# A nanobody against endoribonuclease YbeY

The target is endoribonuclease YbeY from Saganbacteria, and the binder is a 113-residue nanobody.

Target sequence: MGMMKIFLNNKGQKNSQEEKIAGEEIKKEILKVLKTHKTEGELSITFGDGELLRKINKKYRKKNKTTDVLSFNLGDEKKIMGDIYISIPAAKKQAKEYNVSLKDELLRLAEHGTLHVLGYTHKEMGL

Starting design: QVQLQESGGGLVQAGGSLRLSCAASGNTENDLYSGWYRQAPGKEREFVAAILGFILTEYADSVKGRFTISRDNAKNTVYLQMNSLKPEDTAVYYCASGNGKYWGQGTQVTVSS

Computed backbone of the complex, before any changes:
């Protein structure tokens, strides 16, 4: 059987120790979700700032505005492959609004992006 | 600790092509942010191309449409395909990863008229 790999990247944000620990916990939780669907694949999760999300949204979605999470399904019926981009500033704002920890909000966004990748694996990729 | 090794440089005629490779070794599994930079003699090092994750690529304006960055994670390798080369592309090309934390030793690209 193949392997599930999750890559964590940072662009435009400096990692605090708390954010680094949260990323590894998020990786563990996302692996649990992925194991129930396929035995092989790769997922990239990038934590960035609002400008990164705006650039991606403009380039690939034709929307010149920022957002909290973007996900791209690049896989097929046999293999998961996808990119997830999460705005740390948006997550911080939403954690305050929802009265939850930053970690819990980052996990919620990552799970949401993962579900979109899994759904887009069964559909045409919308790049 | 990540070590980066560039290869694929050399001498080529203008209009020709080269493909650079950047092989990564060590503790590489958490970083899909890689890039290529170049430095000509007497000039500052400049950005050429970057890839973040699987789809997000960025290029310097001077190389758009001629250069392509790509990734093969099974080989821990990032590539720079350089087409339609010009004498102005002559430089030492460096790969970087970890958002600039790790650098290779560079590979010379020389484009003759």
């Amino acid at each position: 059987m193949g392997m599930m790999k999750i890559f964590l990247n940072n662009k435009g944000q400096k990692n605090s120790q708390e954010e680094k620990i949260a990323g590894e916990e998020i990786k563990k939780e996302i692996l649990k979700v992925l194991k129930t669907h396929k035995t092989e694949g790769e997922l990239s999760i990038t934590f960035g700032d609002g400008e990164l999300l705006r650039k991606i949204n403009k380039k690939y979605r034709k929307k010149n505005k920022t957002t909290d999470v973007l996900s791209f399904n690049l896989g097929d019926e046999k293999k998961i492959m996808g990119d997830i981009y999460i705005s740390i500033p948006a997550a911080k704002k939403q954690a305050k609004e929802y009265n939850v920890s930053l970690k819990d909000e980052l996990l919620r966004l990552a799970e949401h992006g993962t579900l979109h990748v899994l759904g887009y694996t069964h559909k045409e990729m919308g790049l | 600790q990540v070590q980066l090794q560039e290869s694929g440089g050399g001498l080529v005629q203008a209009g020709g092509s080269l493909r650079l490779s950047c092989a990564a070794s060590g503790n590489t599994e958490n970083d899909l942010y890689s890039g290529w930079y170049r430095q000509a003699p007497g000039k500052e090092r400049e950005f050429v191309a970057a890839i973040l994750g699987f789809i997000l690529t960025e290029y310097a304006d001077s190389v758009k449409g001629r250069f392509t960055i790509s990734r093969d994670n099974a080989k821990n390798t990032v590539y720079l395909q350089m087409n339609s080369l010009k004498p102005e592309d002559t430089a030492v090309y460096y790969c970087a990863s970890g958002n600039g934390k790790y650098w290779g030793q560079g590979t010379q690209v020389t484009v003759s008229s």

All structures and outcomes here are computed, and none is confirmed by experiment. Numbering runs sequentially along each chain, without an antibody scheme.

The starting design sits against the target's strands and an adjoining helix. In CDR1, L32 rests on target F7 and hydrogen-bonds through its backbone to N9, while Y33 engages target K11. In CDR2, L52 lies against target N9, K11 and T46, and F54 is surrounded by target E42, L43, S44, L74, M81, G82 and D83. Binder I55, L56 and T57 reach the helix at target Y60, I56 and K59, respectively.

Each step mutates the current lead, the best design so far.

## 1. F54L

The F54L variant, set against the starting design, is predicted to be a far weaker binder. Leucine keeps the hydrophobic character of this CDR2 position but gives up the broad ring that spans the target's strands and L74. With no reliable pose for the variant, poorer filling of that site is only an inference. The starting design stays.

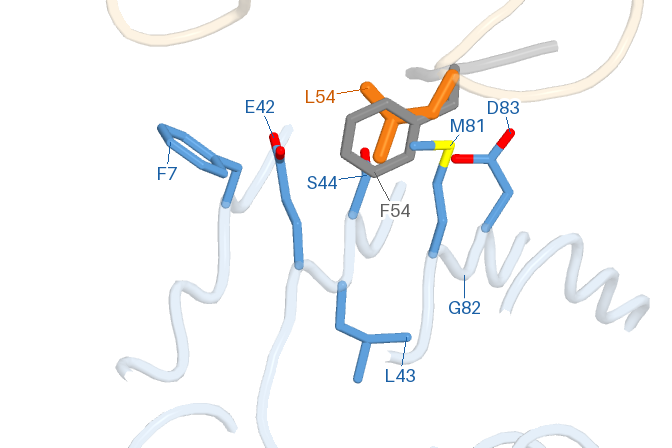
Binder F54L beside target F7, E42, L43, S44, M81, G82 and D83, with the old side chain gray, the new one orange and target residues blue. The close-ups each come from a single predicted structure, whose polar contacts are dashed; the discussion ignores those that don't recur across predictions.

## 2. L32N

With L32N, predicted affinity improves over the current lead. Asparagine keeps leucine's contact with target F7 and its backbone bond to N9, and adds hydrogen bonds to target N9 and S44. Binder N30 also pairs backbone to backbone with target L8. An amide of about leucine's size seems to suit this partly polar strand surface. L32N is carried forward.

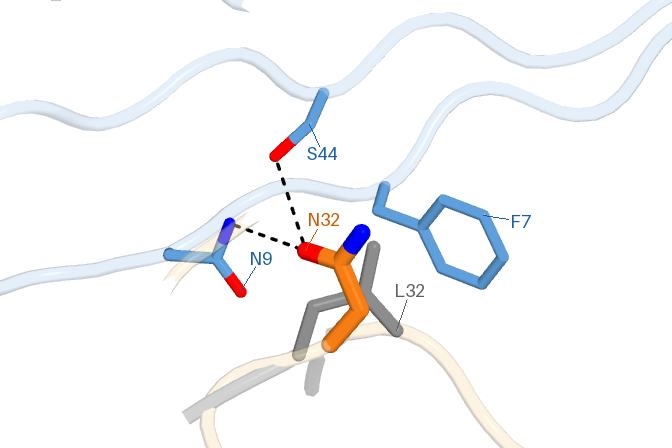
Binder L32N with target F7, N9 and S44.

## 3. N32F

The N32F variant probably binds the target much worse. Phenylalanine cannot make the amide's hydrogen bonds to target N9 and S44, and its ring may crowd target F7, although the placement is too uncertain to tell. N32 stays.

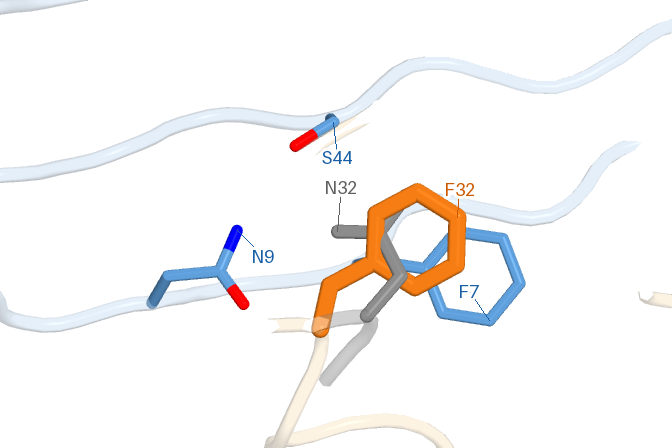
Binder N32F with target F7, N9 and S44.

## 4. L52R

Following L52R, the complex is predicted to be much less stable. The binder's leucine lies against target N9, K11, T46 and Y85. Arginine reaches the backbone of target N10 but, of that packing, keeps only K11, whose positive charge it shares. Binder Y33 also loses hold of K11. Repulsion and lost packing plausibly outweigh the new bonds, and the mutation is dropped.

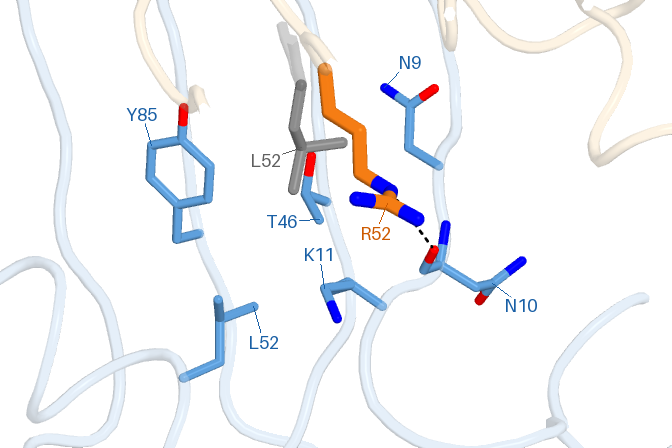
Binder L52R with target N9, N10, K11, T46, L52 and Y85.

## 5. N32D, F54S and T57Q

The variant combining N32D, F54S and T57Q is modelled as a far weaker binder than the current lead. Aspartate puts a charge beside target N9 and S44, serine removes the ring at binder position 54, and glutamine lengthens the residue bonded to target K59. No dependable pose emerges, and the loss cannot be assigned to one mutation. None is kept.

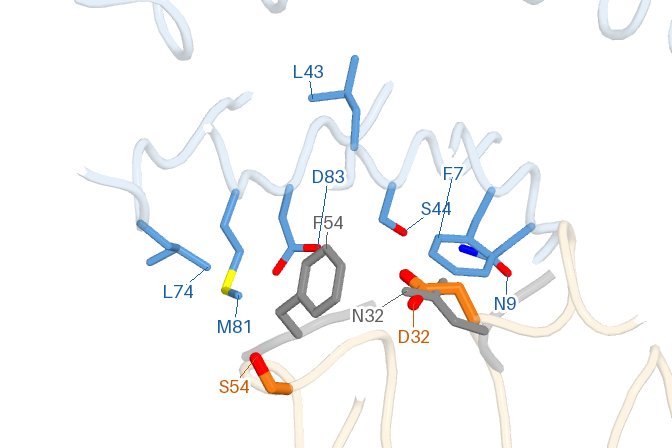
Binder F54S and N32D, laid onto the earlier design's pose, with target F7, N9, L43, S44, L74, M81 and D83.

## 6. L56I

With L56I, computed affinity falls far below that of the current lead. Isoleucine keeps leucine's packing against target I56 and Y85 and adds Y60, so local contacts do not explain the drop. The losses lie in CDR1, where binder N30 and N32 give up backbone bonds to target L8 and N9, and Y33 its bond to K11. Branching next to the backbone may shift how the nanobody sits. Leucine is retained.

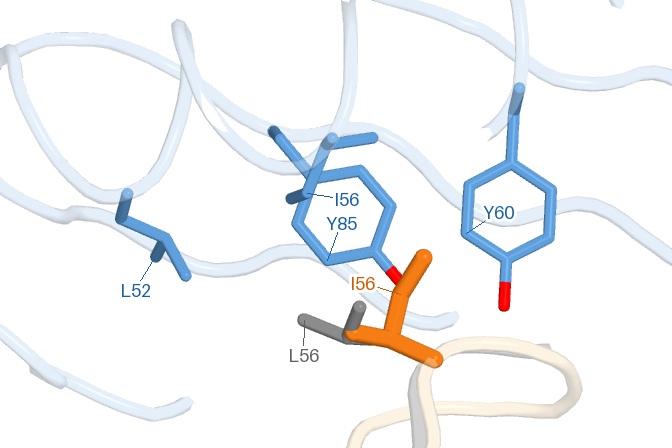
Binder L56I with target L52, I56, Y60 and Y85.

## 7. F54L with N32 present

The F54L variant of the current lead probably binds much worse. This time a pose is available. Leucine keeps the backbone bond to target D83 and still meets E42, L74, M81 and G82, but misses the ring's contacts with F7, L43 and S44. Binder E58 also loses a salt bridge to target K11. The site appears to need breadth as well as hydrophobicity, and F54 stays.

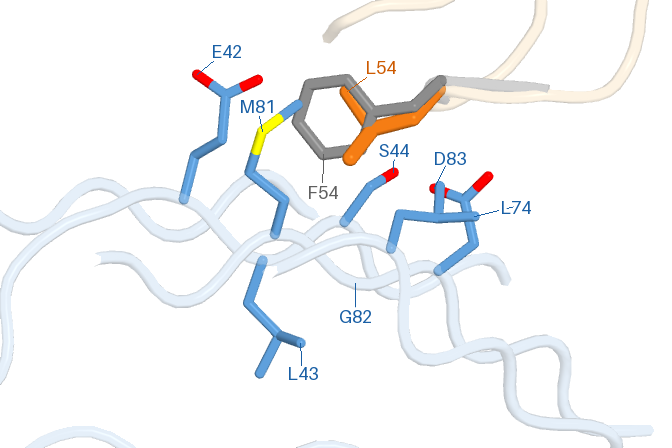
Binder F54L with target E42, L43, S44, L74, M81, G82 and D83.

## 8. T57I

Following T57I, the modelled complex is about equally stable. Threonine hydrogen-bonds to target K59 through both backbone and side chain, whereas isoleucine only grazes it. Those bonds may be worth little, or new packing may offset them, with binder E29 on target K5 and binder I55 on target Y85. The current lead keeps T57.

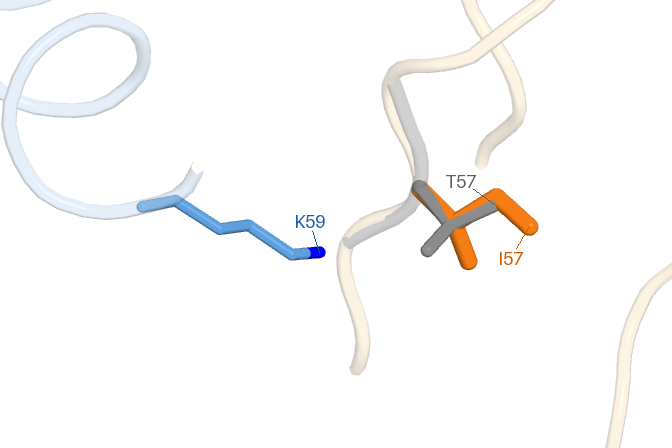
Binder T57I with target K59.

## 9. L56Y

The L56Y variant, set against the current lead, is predicted to be a stronger binder. Tyrosine retains leucine's contacts with target I56 and Y85 and extends along the helix to target L52 and K59. Binder E58 gains a salt bridge to target K55. The larger ring probably covers more of the helix's nonpolar surface, including the lysine's hydrocarbon stem. L56Y is carried forward.

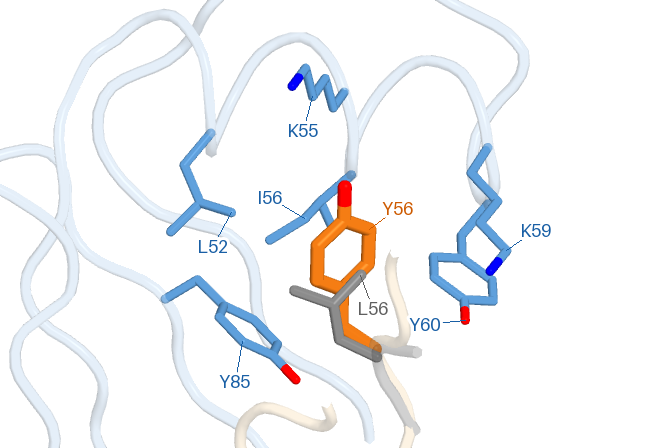
Binder L56Y with target L52, K55, I56, K59, Y60 and Y85.

## 10. E29D, N30S and L52V

With E29D, N30S and L52V together, predicted affinity rises above that of the current lead. In CDR1, E29 has no lasting contact, whereas D29 forms a salt bridge with target K5, and S30 preserves the backbone pairing with target L8. In CDR2, V52 stops packing against target N9, L52 and Y85 but keeps K11, T46 and the backbone bond to Y85. Binder N99 in CDR3 gains a bond to the backbone of target N10. The salt bridge may help, but no mutation is isolated. All three are carried forward.

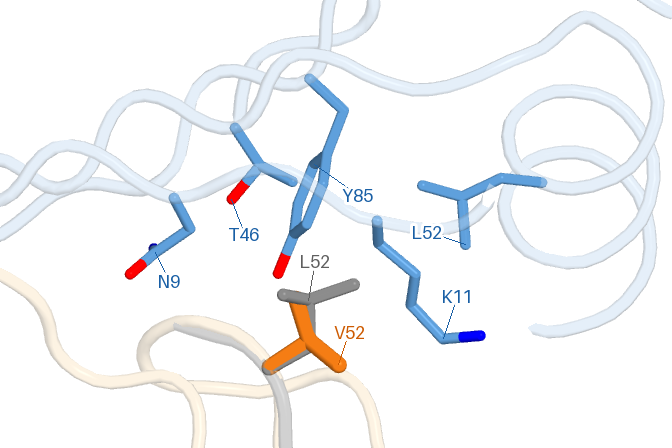
Binder L52V with target N9, K11, T46, L52 and Y85.

## 11. D31Q

The D31Q variant is likely to bind far worse. Binder D31 only brushes target F7, L8 and N9, and glutamine brushes F7 alone. Its neighbors lose more: the bonds from binder D29 to target K5, S30 to L8 and N32 to N9 disappear. Aspartate may hold CDR1 in the shape those bonds require, and it stays.

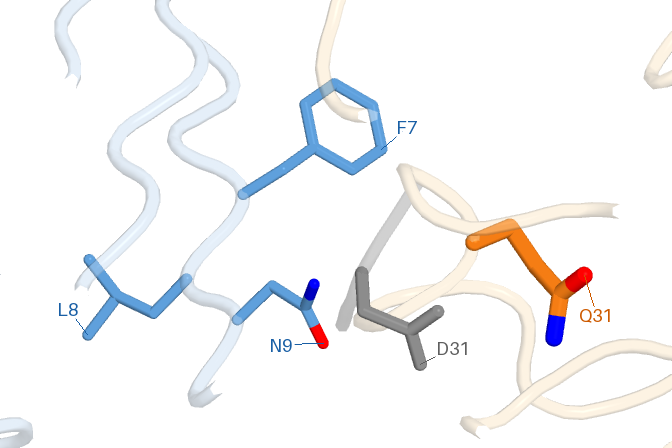
Binder D31Q with target F7, L8 and N9.

## 12. D29L, Y33L and V52I

Following D29L, Y33L and V52I, the complex is predicted to be less stable. Binder L29 trades the salt bridge with target K5 for a backbone bond. L33 keeps target N9 but lacks tyrosine's reach to N10 and K11, while binder I52 reproduces valine's contacts. The CDR1 mutations are the likelier causes, though their effects are not separated. All three are dropped.

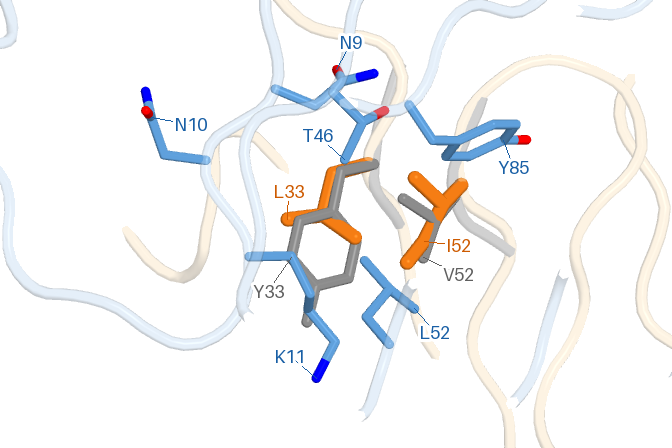
Binder V52I and Y33L with target N9, N10, K11, T46, L52 and Y85.

## 13. D31N

The D31N variant is computed to be a much weaker binder than the current lead. Asparagine is close to aspartate in size but uncharged, and it only skims target N9. Binder S30 and N32 again lose their bonds to target L8 and N9, and Y33 stops packing against N9. Since both amides disturb the loop, the carboxylate itself seems to matter. D31 stays.

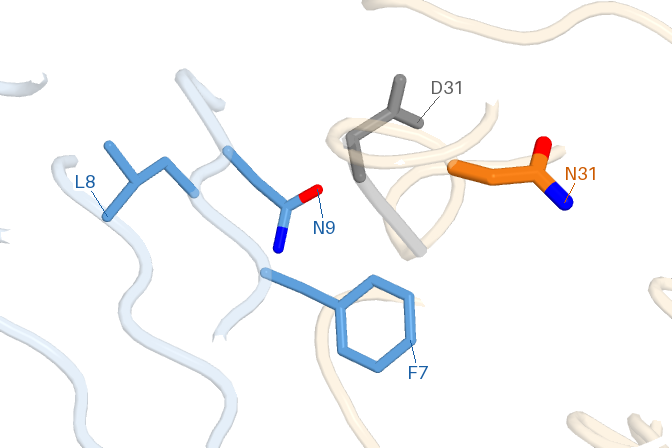
Binder D31N with target F7, L8 and N9.

## 14. F54K

With F54K, predicted affinity is greatly diminished. Lysine forms a salt bridge with target E42 and keeps the backbone bond to D83, but loses the ring's packing against F7, L43 and G82. Binder D29, S30 and N32 also lose bonds to the target strand. Charge pairing apparently cannot replace the aromatic surface, and F54 stays.

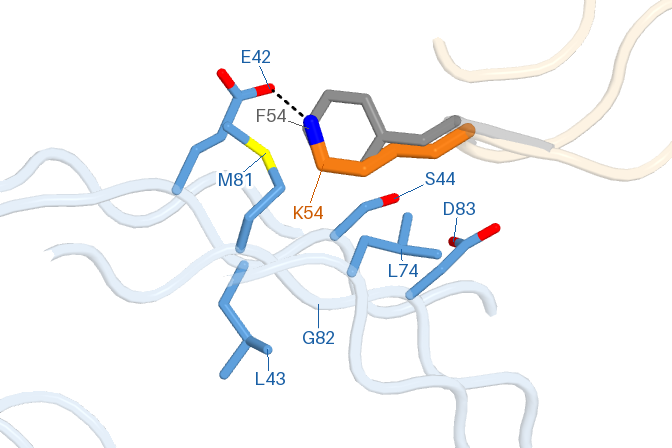
Binder F54K with target E42, L43, S44, L74, M81, G82 and D83.

## 15. D29Y, Y33R and E58M

The variant with D29Y, Y33R and E58M probably binds far worse. It removes the acids that pair with target K5, K11 and K55, and puts arginine where tyrosine lies against K11. Unfavorable charge is a reasonable guess, but no trustworthy pose or single mutation tests it. The current lead is unchanged.

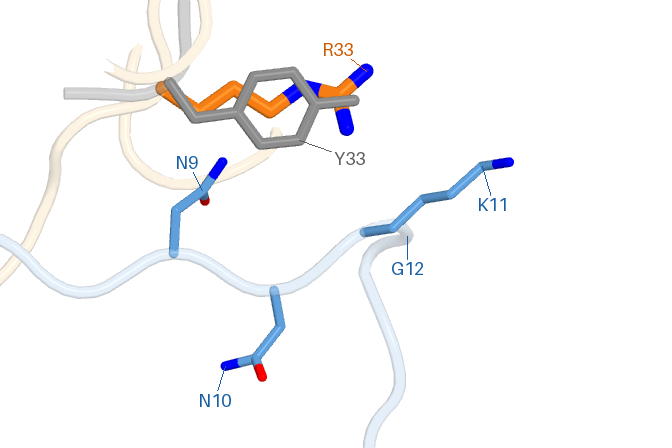
Binder Y33R with target N9, N10, K11 and G12.

## 16. G53F

Following G53F, the complex is expected to be much less stable. This CDR2 glycine makes only glancing contact with target N9, S44, D83 and Y85. A ring may not fit there, or the loop may need glycine's backbone freedom; the variant cannot be placed well enough to decide. G53 stays.

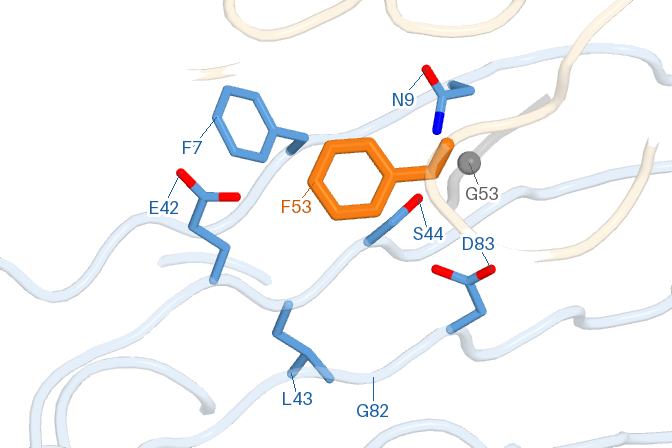
Binder G53F with target F7, N9, E42, L43, S44, G82 and D83.

## What the target wants from a binder

The best design comes from step 10 and carries E29D, N30S, L32N, L52V and L56Y. It has a confidently modelled interface and is predicted to bind far better than the starting design.

Final design: QVQLQESGGGLVQAGGSLRLSCAASGNTDSDNYSGWYRQAPGKEREFVAAIVGFIYTEYADSVKGRFTISRDNAKNTVYLQMNSLKPEDTAVYYCASGNGKYWGQGTQVTVSS

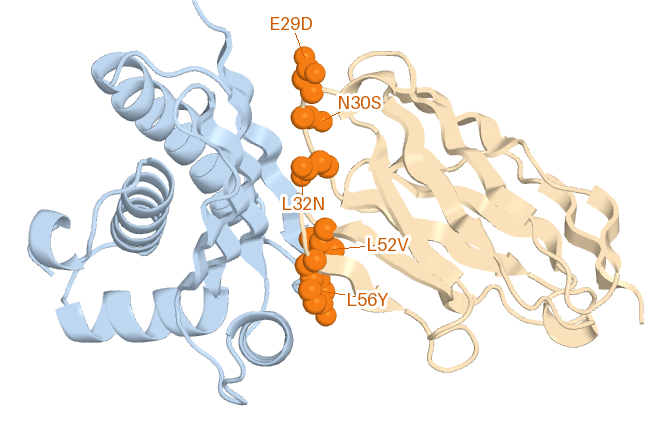
The final complex, with the target pale blue, the binder pale orange and side chains that differ from the start as orange spheres.

In CDR2, the predictions favor a broad phenylalanine at binder position 54 across the target's strands and tyrosine at 56 against its helix. Between them, I55, never varied, contacts target Y60, F72 and L74. Position 52 suits a compact, uncharged residue such as valine, while 57 tolerates threonine or isoleucine.

In CDR1, they favor asparagine at 32 for target N9 and S44, and aspartate at 31, apparently to support the backbone pairing with target L8. Binder D29, Y33 and E58 complement the target's lysines, although the evidence for them comes only from combined mutations.

The predictions argue against leucine or lysine at 54, arginine at 52 beside target K11, phenylalanine at 32 or 53, isoleucine at 56, and an amide in place of the acid at 31.